Q: What surface of the target does this minibinder cover?

A: It covers a largely hydrophobic helix and neighbouring loops on flavodoxin from Methanobrevibacter. All structures and effects of substitutions here are inferred from computed predictions, not measured.

Q: The target sequence is: MKTLIVYYSRTGNTDKIAKIIQEKLNCDIERITDNDKYKGILGFIKGGFNAVSGRGTTINQCSKNPEEYDLIIIGTPVWAGTLAVPVNTYIIQNREKFKRKIACFTTCGSSGYEETVKEISKRCEKSLSATLSITEADLNNPSEKINTFINKIKN

The 65-residue binder starts as: MKKKLTKAQMLAILENLREYFVPKIKESGGLTEEIEKEAKKAYKKAMKFAKKNGFKEKISFDDLL

Computed backbone of the complex, before any changes:
């Protein structure tokens, strides 16, 4: 199963989880970048408002073509109970190329991941084959949750 | 912003802003008076923007940190 992980990370938590999943699956990986548009205190304010509004943003051009993959794994932090704005933009720009299976993982402080997963499925216009939610409490020992997610992907 | 923000959405926006301060709280070994003042200023700025876009409800900041 040819797999691509596509993710955005503002503070590094999503990046950490994406890299662990990539090592275990030995798959392709791509980080969505936006020139740090949502960093800093004003970026956190703007990011929260834009996320709940469902707004898009400008992201840098991605190098991987999602049409070439059997599984797309979408990784996002939770912003204000929903997916990060750059991830929403990626999905809207590329969802017609999602030909097969989609899975996702989220990172958050403690909550908002159920709503975020529902929004990802809605924006992709597809059901999700597997979901993983990593909270702040999980970050010191995420392996069991990640292994469960990987086993669900592999069937 | 044409759609009206709910109170729940505004609380989620403030919780998202709180996460900016989490690493500062950890680095300081706890919530300091300086971090609390900075956070309250940031919450007021976010509320000012929400009010400019039609949000009229009041939210207490005292328990958000």
């Amino acid at each position: 199963m040819k797999t691509l992980i596509v993710y955005y990370s503002r503070t590094g938590n999503t990046d950490k989880i994406a890299k662990i999943i990539q090592e275990k699956l030995n798959c392709d990986i791509e980080r969505i970048t936006d020139n740090d548009k949502y960093k800093g205190i004003l970026g956190f304010i703007k990011g929260g408002f834009n996320a709940v509004s469902g707004r898009g943003t400008t992201i840098n051009q991605c190098s991987k073509n999602p049409e070439e993959y059997d599984l797309i794994i979408i990784g996002t932090p939770v912003w204000a109970g929903t997916l990060a704005v750059p991830v929403n933009t990626y999905i809207i720009q590329n969802r017609e190329k999602f030909k097969r299976k989609i899975a996702c993982f989220t990172t958050c402080g403690s909550s908002g991941y159920e709503e975020t997963v529902k929004e990802i499925s809605k924006r992709c216009e597809k059901s999700l084959s597997a979901t993983l939610s990593i909270t702040e409490a999980d970050l010191n020992n995420p392996s069991e949750k990640i292994n469960t997610f990987i086993n669900k992907i592999k069937n | 912003m044409k759609k009206k923000l709910t109170k729940a959405q505004m609380l989620a926006i403030l919780e998202n802003l709180r996460e900016y301060f989490v690493p500062k709280i950890k680095e300081s070994g706890g919530l300091t008076e300086e971090i609390e003042k900075e956070a309250k200023k940031a919450y007021k700025k976010a509320m000012k923007f929400a009010k400019k876009n039609g949000f009229k409800e009041k939210i207490s900041f005292d328990d958000l940190l």

What comes of changing binder asparagine 53 to arginine?

A: Predicted binding is about the same, so the working design stays. Asn53, in helix 2, has no steady target contact. Arginine reaches target Phe49 but sits near the positive target Arg55, so repulsion may offset the packing.

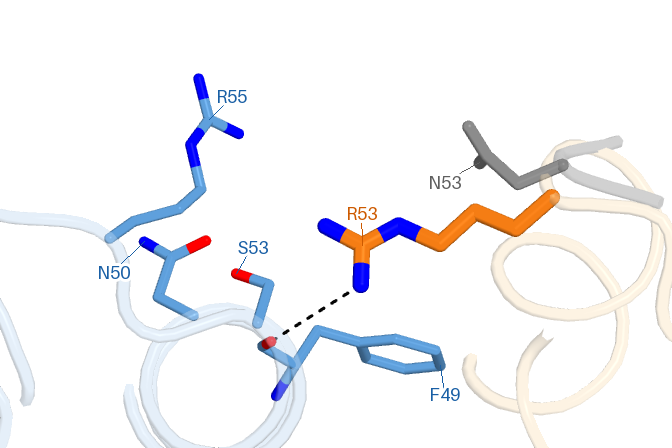
Asparagine 53 (old side chain, gray) to arginine (new, orange), with target Phe49, Asn50, Ser53 and Arg55 (blue). Here and below, any dashes link polar atoms that lie close in one sampled model; a bond that most other predictions lack is treated as absent in the text.

Q: And tyrosine 20 to leucine?

A: It underperforms by a wide margin in silico. Tyr20, in helix 1, lies against target Gly40, Ile41 and Phe44. Leucine loses Gly40, and although binder Asn53 now meets target Phe49, the broad ring probably covers this patch better.

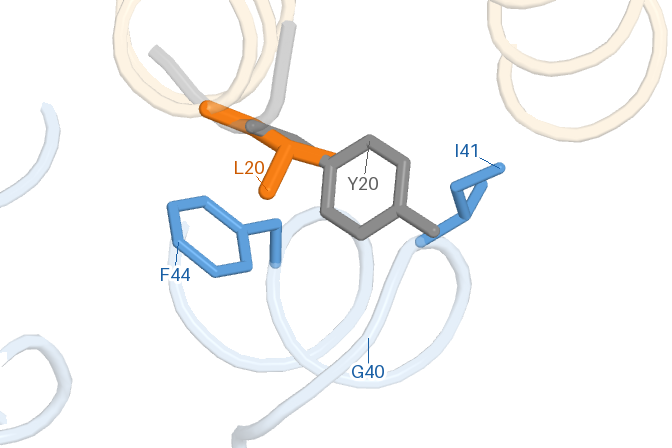
Tyrosine 20 to leucine, with target Gly40, Ile41 and Phe44.

Q: What about glutamate 38 to leucine?

A: It performs much the same in silico and is not kept. Glu38, in helix 2, only grazes target Ile41, and leucine finds no lasting contact.

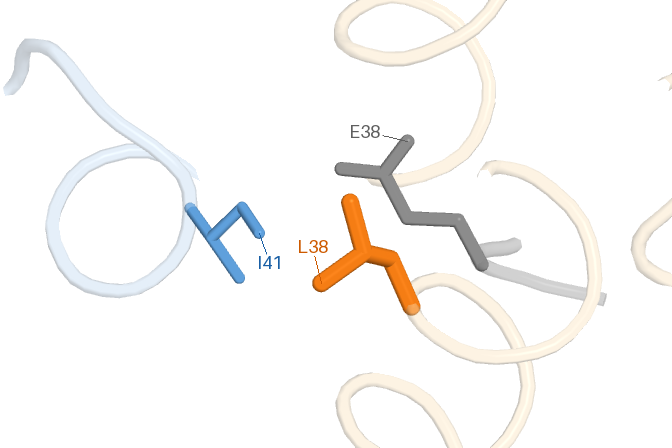
Glutamate 38 to leucine, with target Ile41.

Q: How do phenylalanine 21 to methionine and alanine 42 to aspartate fare together?

A: The variant is predicted to bind far more weakly. Both original residues touch target Ile41, from different helices, and the new complex cannot be modelled reliably. A charge beside isoleucine may be costly, but the round cannot separate the substitutions.

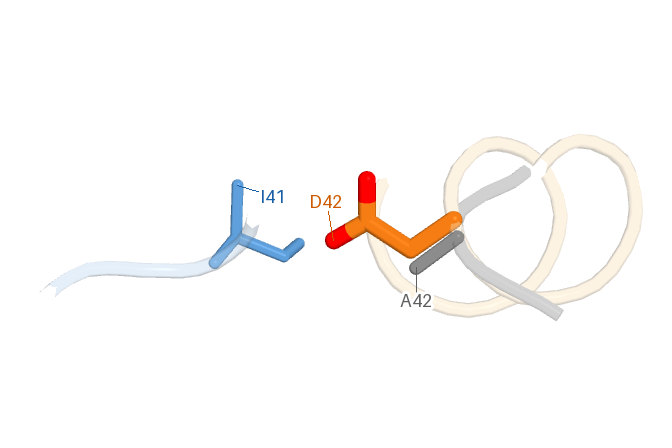
Alanine 42 to aspartate, overlaid on the earlier pose, with target Ile41.

Q: And tyrosine 20 to isoleucine with lysine 26 to leucine?

A: This pair greatly underperforms in silico, and its placement is uncertain. It removes the Tyr20 ring and the salt bridge from Lys26, in helix 1, to target Glu136. Either loss could matter.

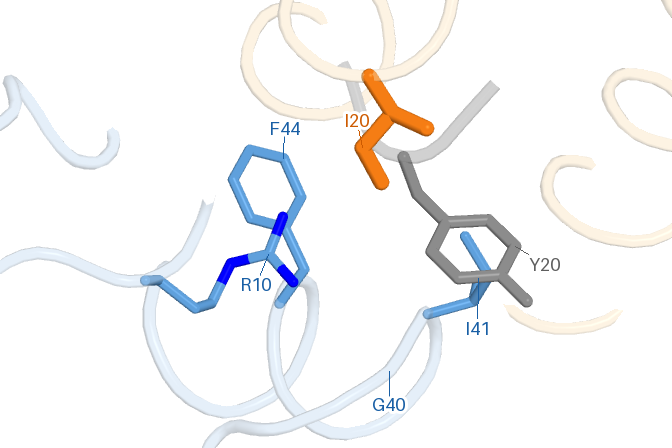
Tyrosine 20 to isoleucine, with target Arg10, Gly40, Ile41 and Phe44.

Q: What does asparagine 16 to tyrosine do?

A: The design is predicted to bind much more weakly. Asn16, in helix 1, touches target Ala80 and hydrogen-bonds to target Arg10 and the Phe44 backbone. Tyrosine lies against target Phe44, Gly48, Trp79 and Ala80 without those bonds, suggesting that packing alone cannot replace a polar anchor.

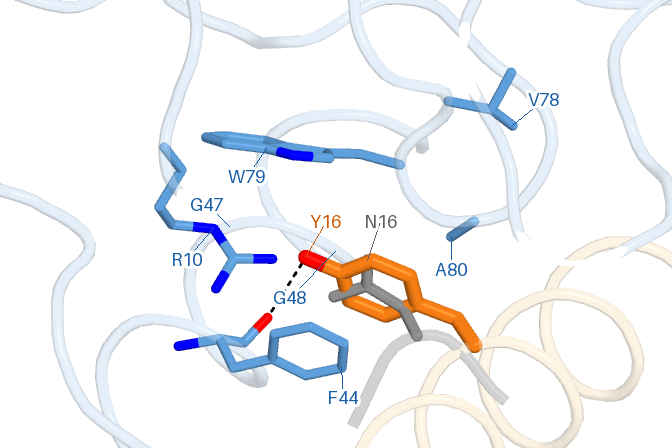
Asparagine 16 to tyrosine, with target Arg10, Phe44, Gly48, Trp79 and Ala80.

Q: What about isoleucine 13 to serine with tyrosine 20 to threonine?

A: In silico it underperforms heavily, with no dependable pose. Ile13, in helix 1, nestles against target Gly48, Phe49 and Val52. Small polar residues at both positions probably give up too much hydrophobic surface.

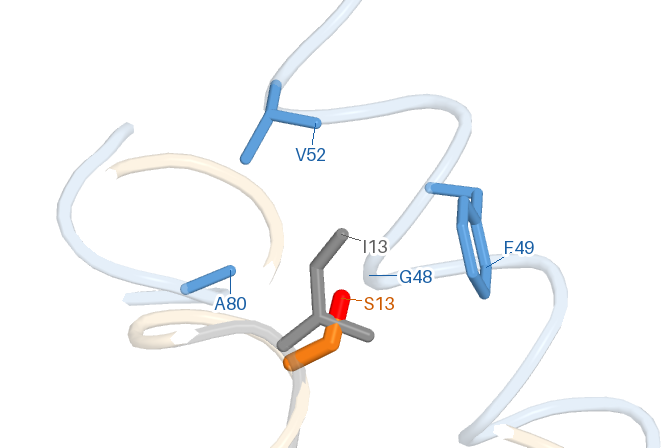
Isoleucine 13 to serine, overlaid on the earlier pose, with target Gly48, Phe49 and Val52.

Q: And alanine 50 to glutamate?

A: It is predicted to bind far more weakly. Ala50, in helix 2, rests on target Phe49. The variant's placement is unclear, but a larger, charged side chain plausibly fits poorly against that ring.

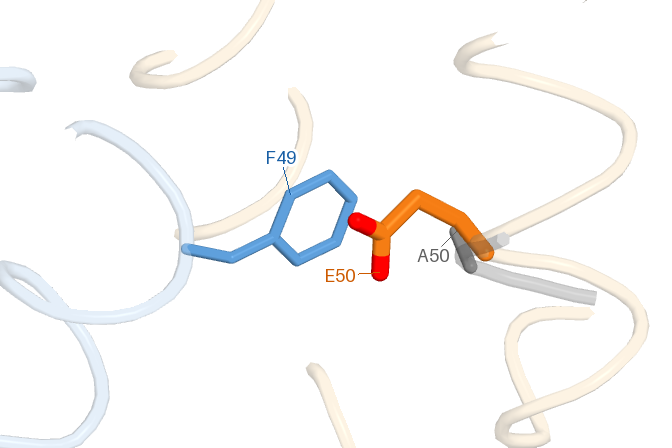
Alanine 50 to glutamate, overlaid on the earlier pose, with target Phe49.

Q: How does alanine 12 to methionine fare?

A: It underperforms in silico. Either residue at this helix 1 position touches target Ala80, so the contacts do not explain the drop.

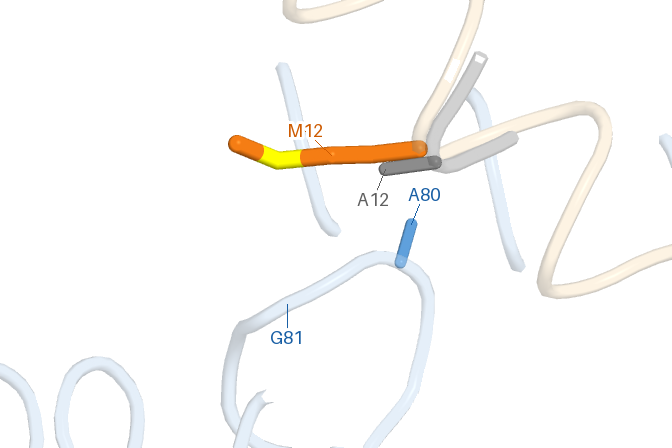
Alanine 12 to methionine, with target Ala80 and Gly81.

Q: And alanine 12 to histidine?

A: This variant is predicted to bind much more weakly and cannot be placed with confidence. A rigid ring may crowd the target's Ala80 loop, where alanine fits.

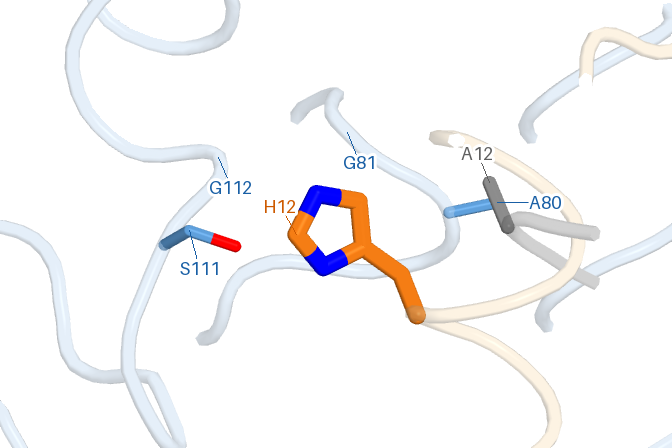
Alanine 12 to histidine, with target Ala80, Gly81, Ser111 and Gly112.

Q: What about alanine 12 to asparagine with isoleucine 13 to tyrosine?

A: The pair underperforms in silico. Asn12 hydrogen-bonds to the backbone of target Ala80, Gly81 and Ser111. Tyr13 bonds to the target Ile45 backbone but leaves target Phe49 and Val52. The binder shifts and gains contacts elsewhere, while its Met10 loses target Phe49 and its Asn16 loses target Ala80 and the Phe44 backbone bond. The new bonds apparently do not repay those losses.

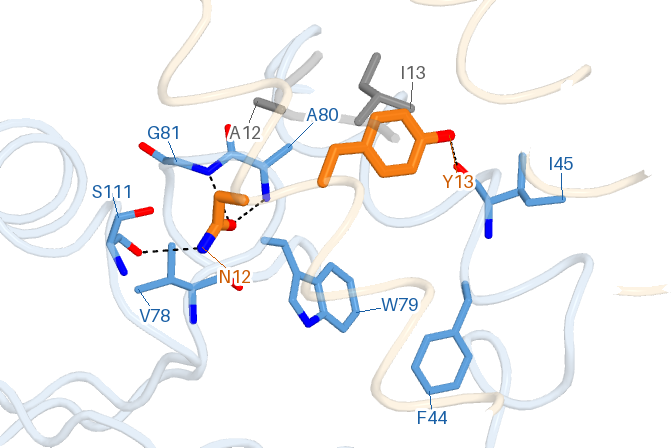
Alanine 12 to asparagine and isoleucine 13 to tyrosine, with target Ile45, Ala80, Gly81 and Ser111.

Q: And alanine 42 to leucine with binder phenylalanine 49 to leucine?

A: That design is predicted to bind far more weakly. The original helix 2 residues meet target Ile41 and Phe49 respectively. With both changed and no trustworthy pose, the cause stays open.

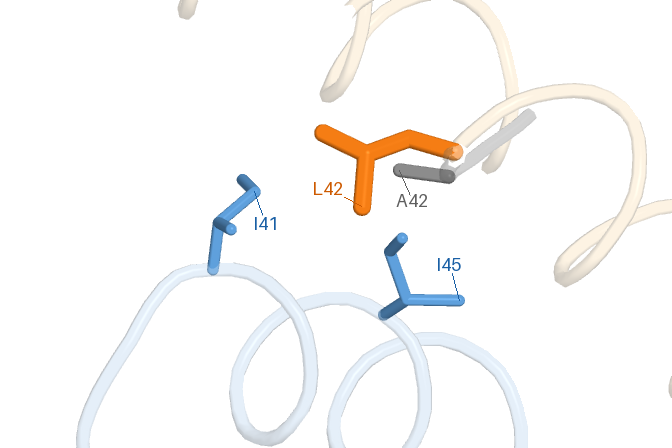
Alanine 42 to leucine, with target Ile41 and Ile45.

Q: What does leucine 17 to valine do?

A: It outperforms the starting sequence in silico and becomes the working design. Leucine and valine both touch target Ile45 from helix 1. The shorter side chain may fit more comfortably, though the contacts show no reason.

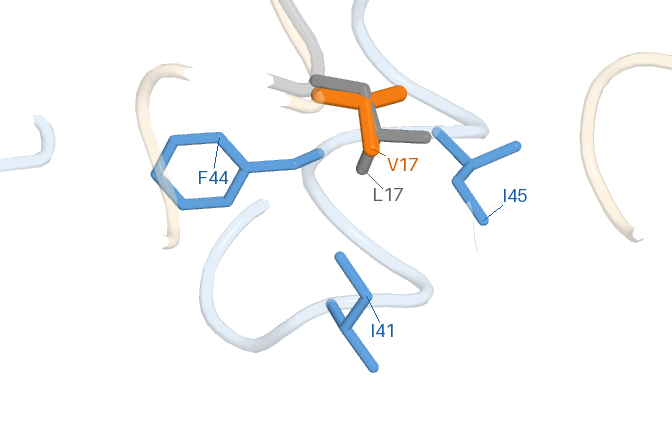
Leucine 17 to valine, with target Ile41, Phe44 and Ile45.

Q: And asparagine 16 to histidine with binder phenylalanine 49 to isoleucine?

A: This variant is predicted to bind more tightly, and both substitutions join Val17 in the working design. His16 packs against target Phe44, Gly48, Trp79 and Ala80, as tyrosine does, yet keeps the Arg10 hydrogen bond while giving up the backbone one. Ile49 still meets target Phe49. A ring that retains the polar anchor may explain the gain, but neither substitution appears alone.

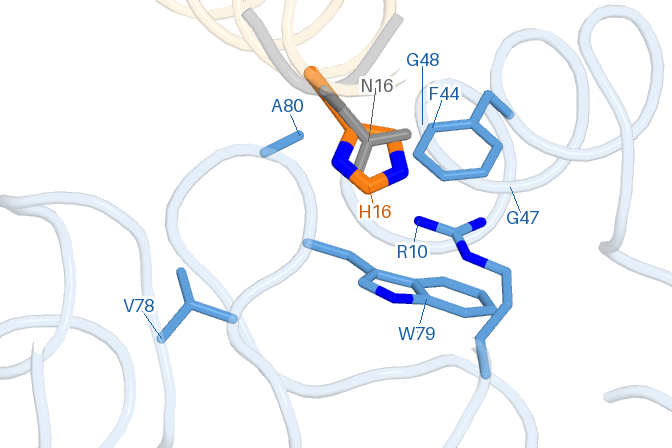
Asparagine 16 to histidine, with target Arg10, Phe44, Gly48, Trp79 and Ala80.

Q: How does alanine 50 to leucine fare?

A: It greatly underperforms the working design in silico, leaving the pose uncertain. Since glutamate also fares badly, the space beside target Phe49 probably limits size, whatever the charge.

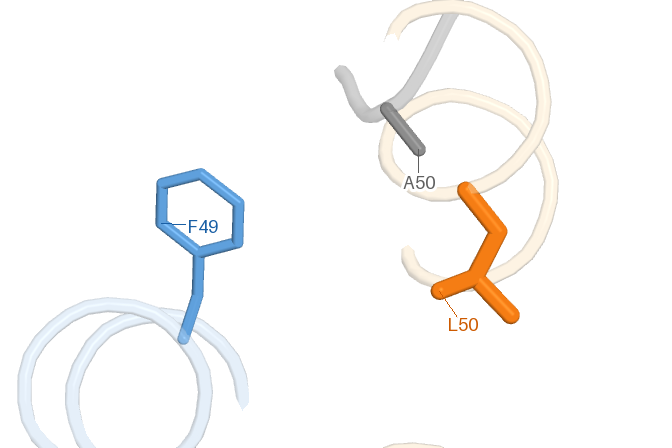
Alanine 50 to leucine, with target Phe49.

Q: What about leucine 5 to isoleucine?

A: Predicted binding is essentially unchanged, so Leu5 stays. This loop residue brushes target Phe49 and Val52, while isoleucine settles against that Phe49 with no evident benefit.

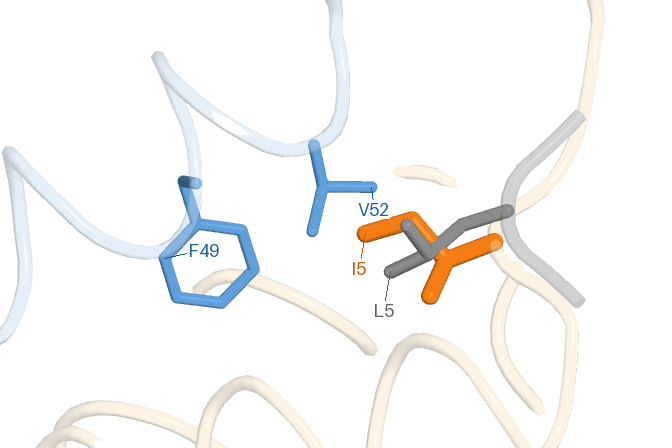
Leucine 5 to isoleucine, with target Phe49 and Val52.

Q: And alanine 12 to glutamine with isoleucine 13 to leucine?

A: The design is predicted to bind much more weakly. Gln12 reaches target Val52 and hydrogen-bonds to the Ala80 backbone, while Leu13 loses Val52. Despite new contacts elsewhere, binder His16 loses its bond to target Arg10, and binder Met10 and Ala50 leave target Phe49. These losses may outweigh the gains, and either substitution could be responsible.

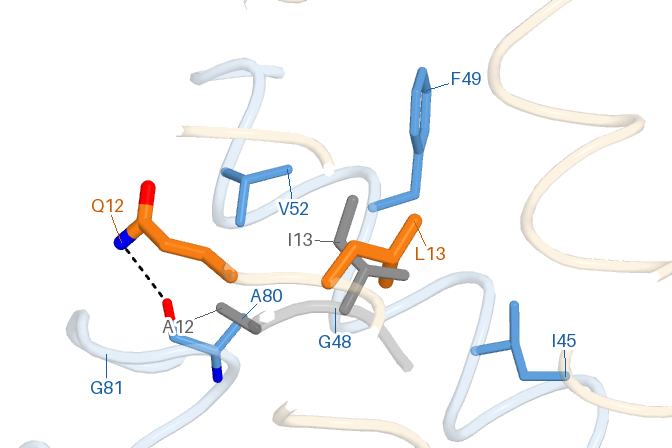
Alanine 12 to glutamine and isoleucine 13 to leucine, with target Gly48, Phe49, Val52 and Ala80.

Q: Which design comes out best overall?

A: The one combining leucine 17 to valine, asparagine 16 to histidine and phenylalanine 49 to isoleucine. It is predicted to bind far more tightly than the start, with a confidently modelled interface.

Its sequence is: MKKKLTKAQMLAILEHVREYFVPKIKESGGLTEEIEKEAKKAYKKAMKIAKKNGFKEKISFDDLL

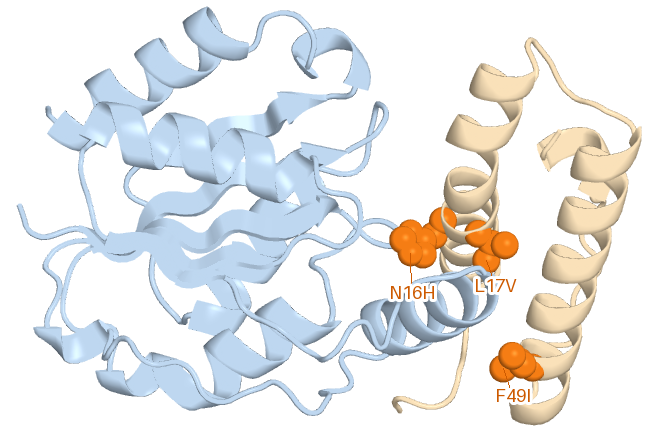
The final complex, with the target pale blue, the binder pale orange and the substituted side chains as orange spheres.

Q: What does this target want from a binder?

A: The predictions favor close hydrophobic cover of its exposed helix. Binder Tyr20, Phe21 and Ala42 surround target Ile41, and binder Val17 and Lys45 meet target Ile45. Binder Met10, Ile13, Ala46, Ile49 and Ala50 gather around target Phe49.

On the binder, they favor tyrosine's ring at 20, valine over leucine at 17, and alanine at 12 and 50. Position 16 seems to need a hydrogen bond to target Arg10, which histidine combines with packing. Isoleucine looks worth keeping at 13, although its replacements all come paired with other substitutions.

They disfavor bulk at 12 or 50, and trading established contacts for extra hydrogen bonds to the target backbone. The substitutions at the fringe positions 5, 38 and 53 make little predicted difference.